Designing a minibinder against an assimilatory nitrite reductase subunit

The target is an assimilatory nitrite reductase subunit, or possibly one domain of it.

Target sequence: MTTHTSYSFVEAGTLQDYMPRLGKIVHIGQKEIAVFRLSDDRVFALNNQSPHKKGGPLCEGMISGHYLFDPLYDWKIDLTTGLVQAPDSGQVRTYPVLVEDNKVRIGFPAET

Starting binder sequence: MPSRRLREAIEAALAEVFRQFRRTDRRYREVEAEGTDPELAERLRRHREFLDAVLDVLERALQ

Folding the sequences together gives this model.
Amino acid sequence: MTTHTSYSFVEAGTLQDYMPRLGKIVHIGQKEIAVFRLSDDRVFALNNQSPHKKGGPLCEGMISGHYLFDPLYDWKIDLTTGLVQAPDSGQVRTYPVLVEDNKVRIGFPAET
Amino acid sequence: MPSRRLREAIEAALAEVFRQFRRTDRRYREVEAEGTDPELAERLRRHREFLDAVLDVLERALQ
């Protein structure tokens, strides 16, 4: 069951700013967001922090299918849910992404 | 369907080729931004395209 959440969308460039297969860091306020463009042009946004207890960035990780492999620990993360796949466990915060008219927008929960 | 040993070998190759792809893209962007060596930029762009094709092949081999 998903609670209803209002999102405020922030411009994060255009699709051409994102190389397929690669992650890119986008800074929005105090947040460091790892944005990944898949080879099929779907775009995902995650907190740039590994869920591993030792931490570390996610942006340089490999993408295969809809999975991100944590570059330091090789944990497999489902980009659609942020969930670490078995046999490991954990979750990365995800942010909704809209790609419309070649523009990339990242959603953040609306304040007040 | 590949055996476990074959899958592991393909996954290792995929990771190594991905690292080369990322390095090549970074180098391409640096050379392009400098603007002083368009022949090198073009060679890097073509190499990145080659590595992209290798990644496609390796990914299909895992499916």
């Amino acid at each position: 069951m998903t609670t209803h959440t209002s999102y405020s969308f922030v411009e994060a460039g255009t699709l051409q700013d994102y190389m397929p297969r690669l992650g890119k860091i986008v800074h929005i306020g105090q947040k460091e967001i790892a944005v990944f463009r898949l080879s099929d042009d779907r775009v995902f946004a995650l907190n740039n922090q590994s869920p591993h207890k030792k931490g570390g960035p996610l942006c340089e990780g490999m993408i295969s299918g809809h999975y991100l492999f944590d570059p330091l620990y090789d944990w497999k993360i489902d980009l659609t849910t942020g969930l670490v796949q078995a046999p490991d466990s954990g979750q990365v915060r995800t942010y909704p992404v809209l790609v419309e008219d070649n523009k990339v927008r990242i959603g953040f929960p609306a304040e007040t | 369907m590949p055996s476990r040993r074959l899958r592991e070998a393909i996954e290792a190759a995929l990771a190594e080729v991905f690292r080369q792809f990322r390095r090549t893209d970074r180098r391409y962007r640096e050379v392009e931004a400098e603007g002083t060596d368009p022949e090198l930029a073009e060679r890097l762009r073509r190499h990145r395209e080659f590595l992209d094709a290798v990644l496609d092949v390796l990914e299909r081999a895992l499916q």

Every structure and every effect on binding described here is a computer prediction, not a measurement.

Q: Binder L14, on the first helix, packs against target M62. If L14R were adopted, would it be worth keeping for predicted binding?

A: Yes, predicted binding improves, and this mutant becomes the current lead. Arginine still lies against target M62 and adds a hydrogen bond to target S64, probably because it pairs a long greasy stem with a polar tip. Binder E59 also trades its salt bridge with target R21 for a hydrogen bond to that serine.

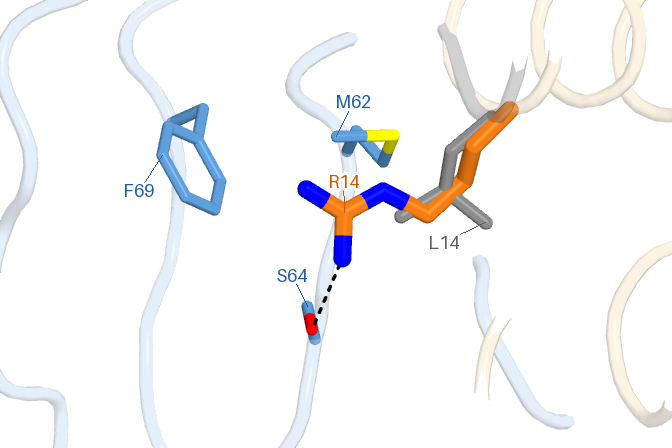
L14R beside target M62, S64 and F69, with the old side chain gray, the new one orange and target residues blue. These views use one predicted model apiece and draw its polar contacts as dashes; some don't hold up in repeat predictions, and the text doesn't count them.

Q: Besides R14's contacts, the binder has R22 against target L22 and E60, and R48 against target M19. Which direction does modelled binding move with R14E/R22N/R48N?

A: Sharply downward, with no reliable placement on the target. Removing three arginines may cost both packing and hydrogen bonds, but their shares cannot be separated.

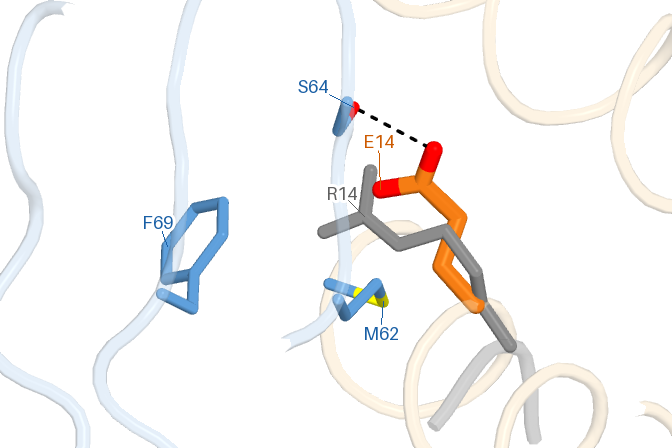
R14E beside target M62, S64 and F69.

Q: Binder L55, on the second helix, rests against target R21. Would L55E strengthen the predicted grip?

A: No, it weakens it greatly, and the model finds no convincing fit. Glutamate might seem a natural partner for arginine, but this position probably needs a nonpolar surface against the arginine's stem.

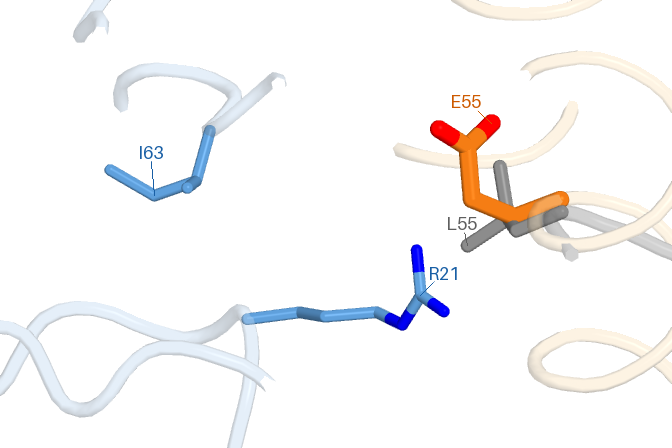
L55E beside target R21 and I63.

Q: Binder R14 holds target M62 and S64, D52 salt-bridges target R21, and R19 and Q20 have no steady partner. Would R14H/R19E/Q20D/D52N be worth keeping?

A: No, predicted binding declines steeply. Histidine keeps the packing but loses the bond to target S64, while neutral N52 hydrogen-bonds to target R21 without a salt bridge. Those losses plausibly outweigh the salt bridges that binder R22 and E59 gain.

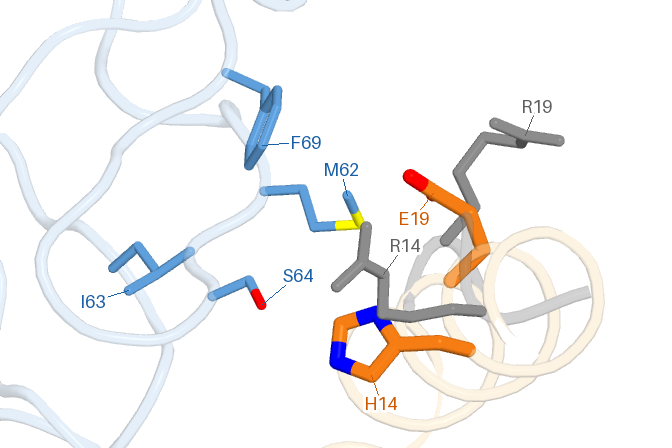
R14H and R19E with target M62, I63, S64 and F69.

Q: Binder E30 and E39 make no lasting target contact, unlike R14. Which way does computed binding move with R14N/E30R/E39A?

A: Downward. Asparagine only grazes target M62 and S64, and binder E59 swings from that serine back to target R21. The shorter reach at 14 is the likeliest cause, though it is not isolated.

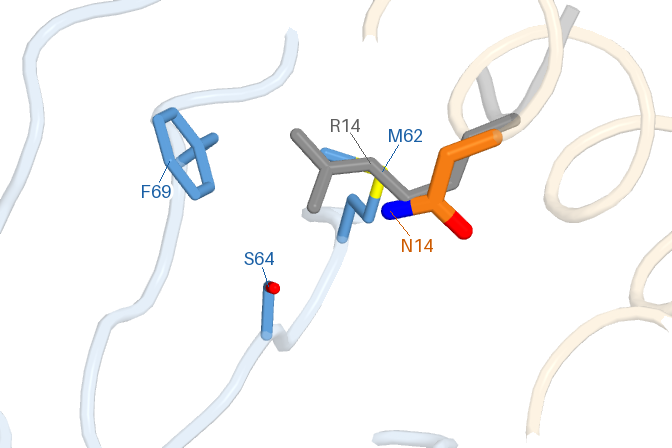
R14N beside target M62, S64 and F69.

Q: Binder F21 covers target M19, R21 and L22. Binder R29 brushes the same methionine, R48 leans on it, and D52 pairs with target R21. Would F21V/R29Y/R48H/D52N tighten the modelled hold?

A: No, it loosens it greatly, leaving the docking uncertain. Losing a broad ring and an acidic partner may leave target R21 poorly held.

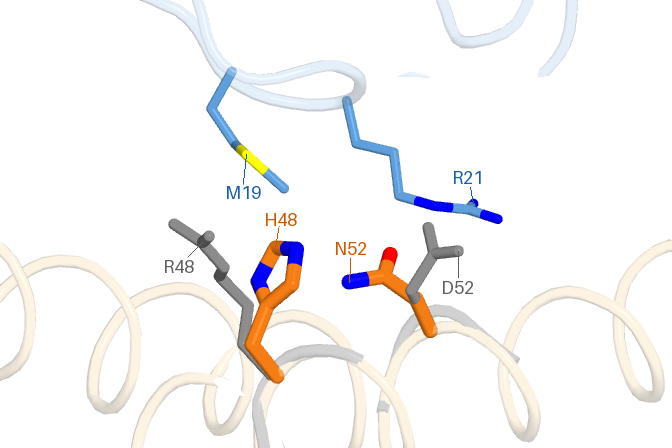
R48H and D52N, overlaid on the lead's pose, with target M19 and R21.

Q: Binder F18 sits against target L22, G61 and M62, R22 and R26 engage target E60, and R29 skims target M19. Is F18Y/R22Y/R26Q/R29I worth adopting?

A: No, predicted binding falls a long way, and no dependable complex emerges. Both positive charges facing target E60 vanish, and a hydroxyl enters a largely nonpolar patch. Either could be responsible.

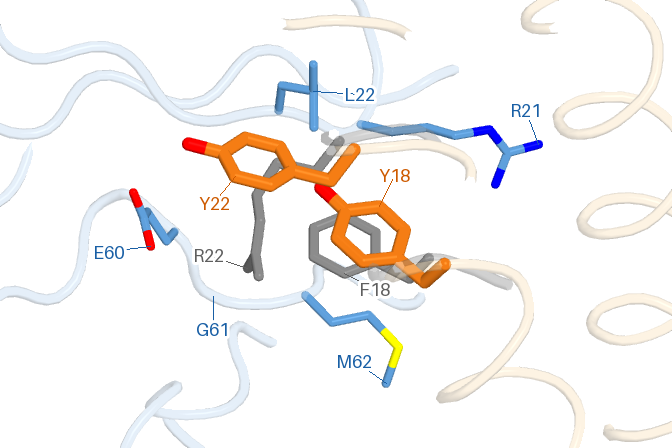
F18Y and R22Y, overlaid on the lead's pose, with target L22, E60, G61 and M62.

Q: Binder R14 and F18 share target M62, while R26 pairs with target E60 and R48 touches target M19. Where does predicted binding go with R14Q/F18M/R26Q/R48K?

A: Far downward, with no trustworthy arrangement. These swaps look mild, but together they remove a ring and a salt bridge and shorten the reach toward target S64, which may be too much at once.

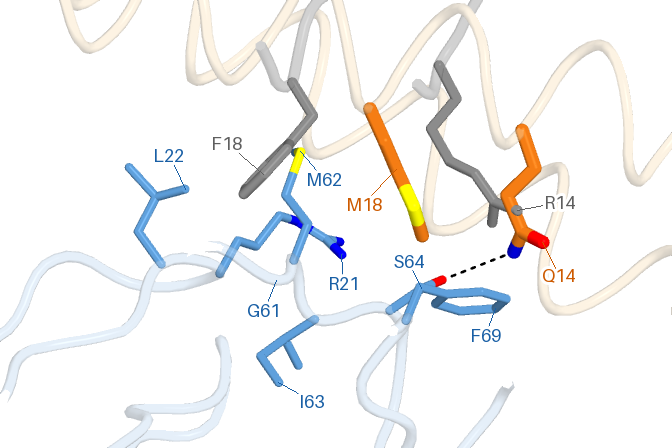
F18M and R14Q with target L22, G61, M62 and S64.

Q: Binder R26, D52 and E59 make polar links to target E60, R21 and S64, respectively. Would R26Y/D52E/E59V strengthen the computed grip?

A: No, it becomes much weaker, and the binder's position is unresolved. Tyrosine cannot supply the salt bridge, valine's side chain cannot hydrogen-bond, and the longer acid may fit differently.

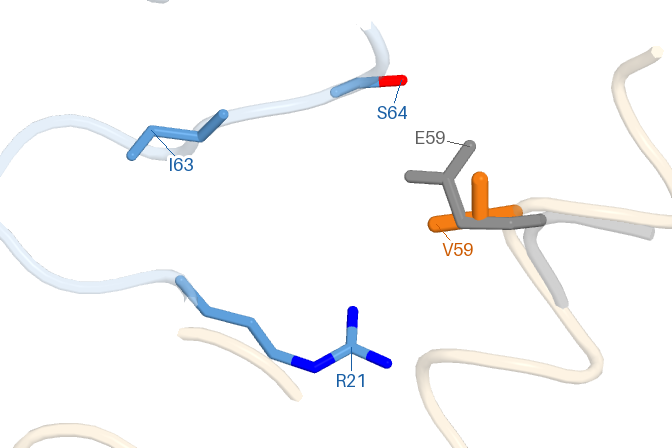
E59V, overlaid on the lead's pose, with target R21, I63 and S64.

Q: Binder E59 hydrogen-bonds to target S64. Would E59K alone be worth keeping?

A: No, predicted binding drops heavily, and no credible fit is found. Lysine probably brings unwelcome positive charge near target R21 and the binder's own R14.

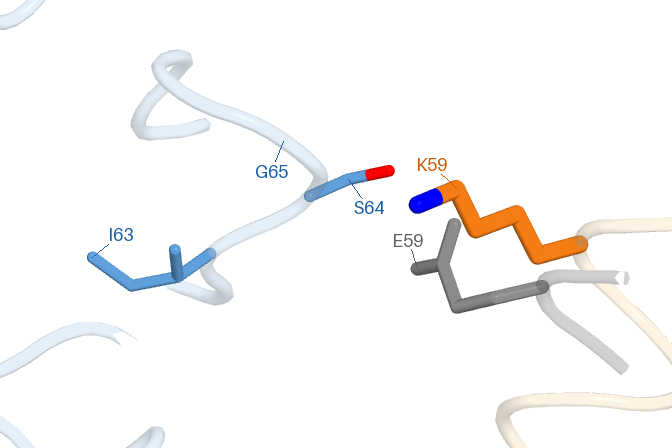
E59K beside target I63, S64 and G65.

Q: Binder F18 and F21 flank target L22, while L55 packs on target R21 and D56 just reaches it. Which direction does modelled binding take with F18Y/F21L/L55R/D56S?

A: Steeply downward, without a settled binding mode. An arginine facing target R21 could repel it, and changing both rings may disturb the central packing.

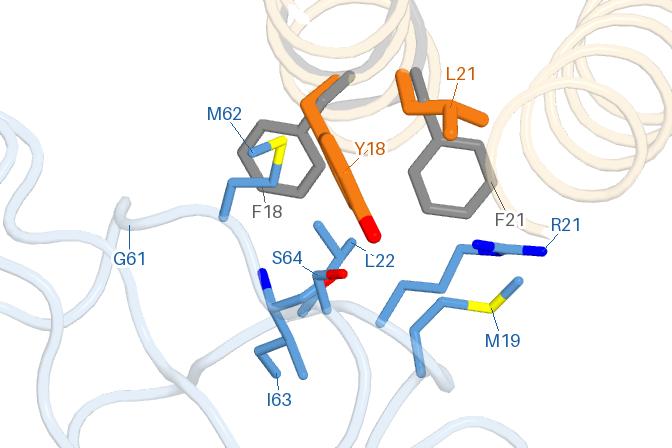
F18Y and F21L, overlaid on the lead's pose, with target M19, R21, L22 and M62.

Q: Binder F21 lies across target M19, R21 and L22, and D25 also touches that leucine. Binder A12 and V57 have no steady partner. Would A12E/F21Y/D25M/V57A strengthen the predicted grip?

A: Yes, it does, and this mutant becomes the current lead. Y21 packs on target P20, R21 and L22 and hydrogen-bonds to the proline's backbone. M25 covers target M19 and L22, greasy neighbors that should suit it better than they suit aspartate. Binder R22 gains a salt bridge to target E60, and R26 reaches target M19 as R48 leaves it. No single mutation can take the credit.

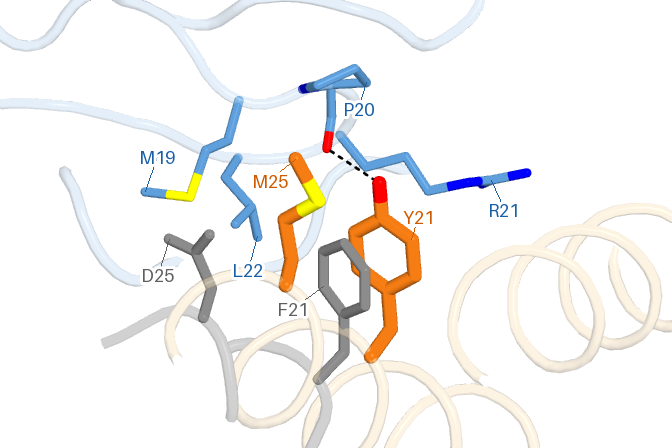
F21Y and D25M with target M19, P20, R21 and L22.

Q: Binder F18 packs around target G61, R22 and D52 form salt bridges with target E60 and R21, and R29 now touches target M19 and bonds to the backbone of target Q16. Should F18L/R22L/R29I/D52N be kept?

A: No, predicted binding declines severely, with no reliable docking. Isoleucine removes a like charge near target R37, but the lost ring and polar links probably cost more.

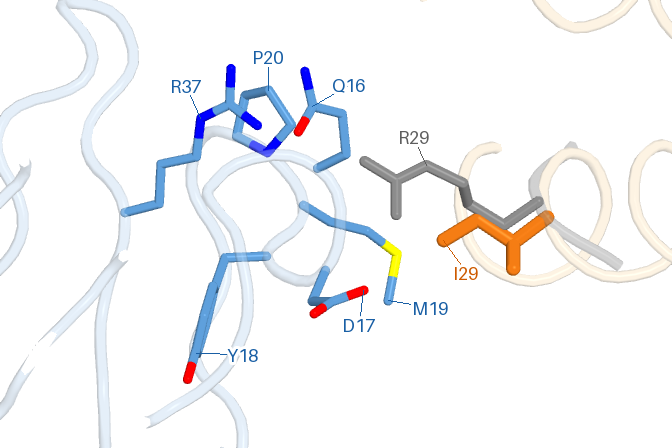
R29I, overlaid on the lead's pose, with target Q16, M19 and R37.

Q: Binder L55 still rests on target R21. Which way does computed binding move with L55H?

A: Far downward. The binder docks differently, with histidine against target M62 and F69. As with glutamate, a more polar side chain seems unable to do leucine's job.

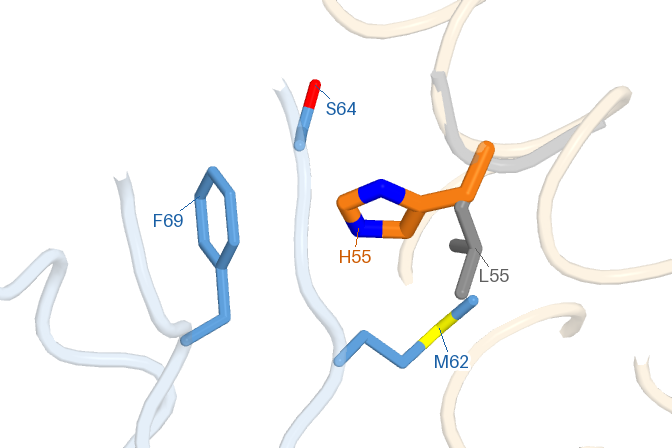
L55H with target M62, S64 and F69, the previous binder overlaid on the mutant's pose.

Q: Binder F18 contacts target L22, G61 and M62. Would F18Q reinforce the modelled hold?

A: No, it weakens it drastically, leaving no convincing complex. This single change shows that the position matters. Glycine has no side chain, so target G61 probably leaves room for a flat ring that flexible, polar glutamine fills poorly.

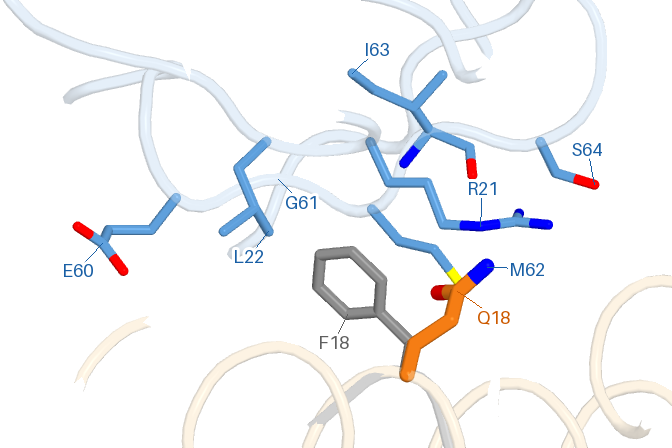
F18Q, overlaid on the lead's pose, with target L22, G61 and M62.

Q: Binder Y21 and M25 together cover target M19 through L22, while R26 and D56 salt-bridge target E60 and R21. Would Y21Q/M25N/R26V/D56W be worth adopting?

A: No, predicted binding falls sharply, and the placement is uncertain. The mutant gives up nonpolar cover and both charge pairs, and any of these losses could contribute.

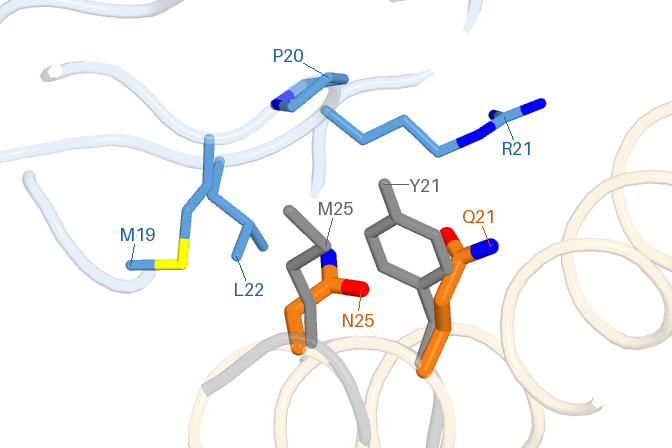
Y21Q and M25N, overlaid on the lead's pose, with target M19, P20, R21 and L22.

Q: Binder R26 packs on target M19 and pairs with target E60. Where does modelled binding go with R26N?

A: Downward. Asparagine hardly reaches the methionine, and both this position and binder R22 lose their salt bridges to target E60. Length and charge both appear useful here.

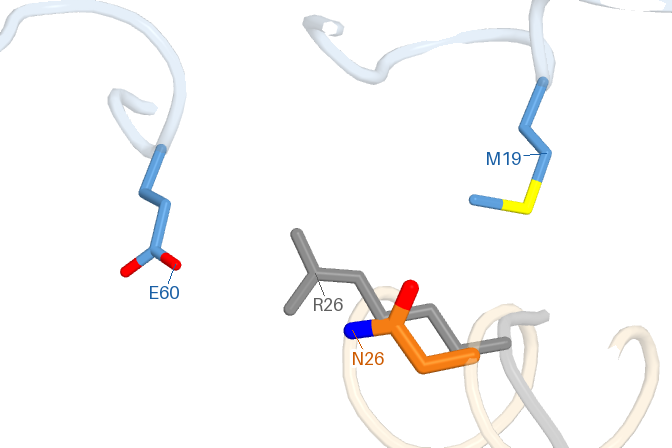
R26N beside target M19 and E60.

Q: Binder I10, E11 and R48 have no steady target contacts in the current lead. Would I10L/E11G/R48L strengthen the predicted grip?

A: Yes, it does, and this mutant becomes the current lead. None of the new residues steadily touches the target, and binder E59 loses its hydrogen bond to target S64, so the contacts do not explain the gain.

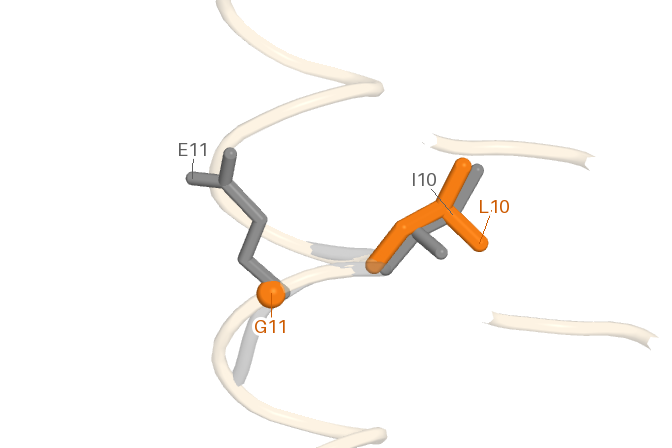
I10L and E11G, with no target residue close enough to be drawn.

The best design carries L14R, A12E/F21Y/D25M/V57A and I10L/E11G/R48L. It is predicted to bind far better than the starting design, with a confidently modelled interface.

Final binder sequence: MPSRRLREALGEARAEVFRQYRRTMRRYREVEAEGTDPELAERLRRHLEFLDAVLDALERALQ

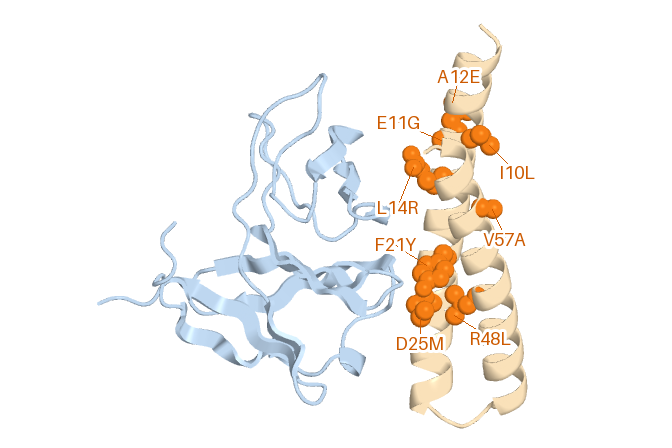
The final complex, with the target pale blue, the binder pale orange and side chains that differ from the start as orange spheres.

The predictions favor a nonpolar center ringed by polar links. On the binder's first helix, they favor phenylalanine at 18 over target L22, G61 and M62, and tyrosine at 21 with methionine at 25 over target M19 through L22, although that pair arrived together with other mutations. Long arginines suit the edges, with binder R14 reaching target M62, S64 and F69, and binder R22 and R26 pairing with target E60. Binder R29 adds a bond to the backbone of target Q16.

On the second helix, the predictions favor surrounding target R21 with leucine at 55 and acids at 52, 56 and 59. The clearest warnings, from single mutations, are against glutamine at binder position 18, glutamate or histidine at 55, lysine at 59 and a short neutral side chain at 26. Every mutant that changes binder R14, R22 or D52 also fares worse in the predictions, though always with other changes alongside.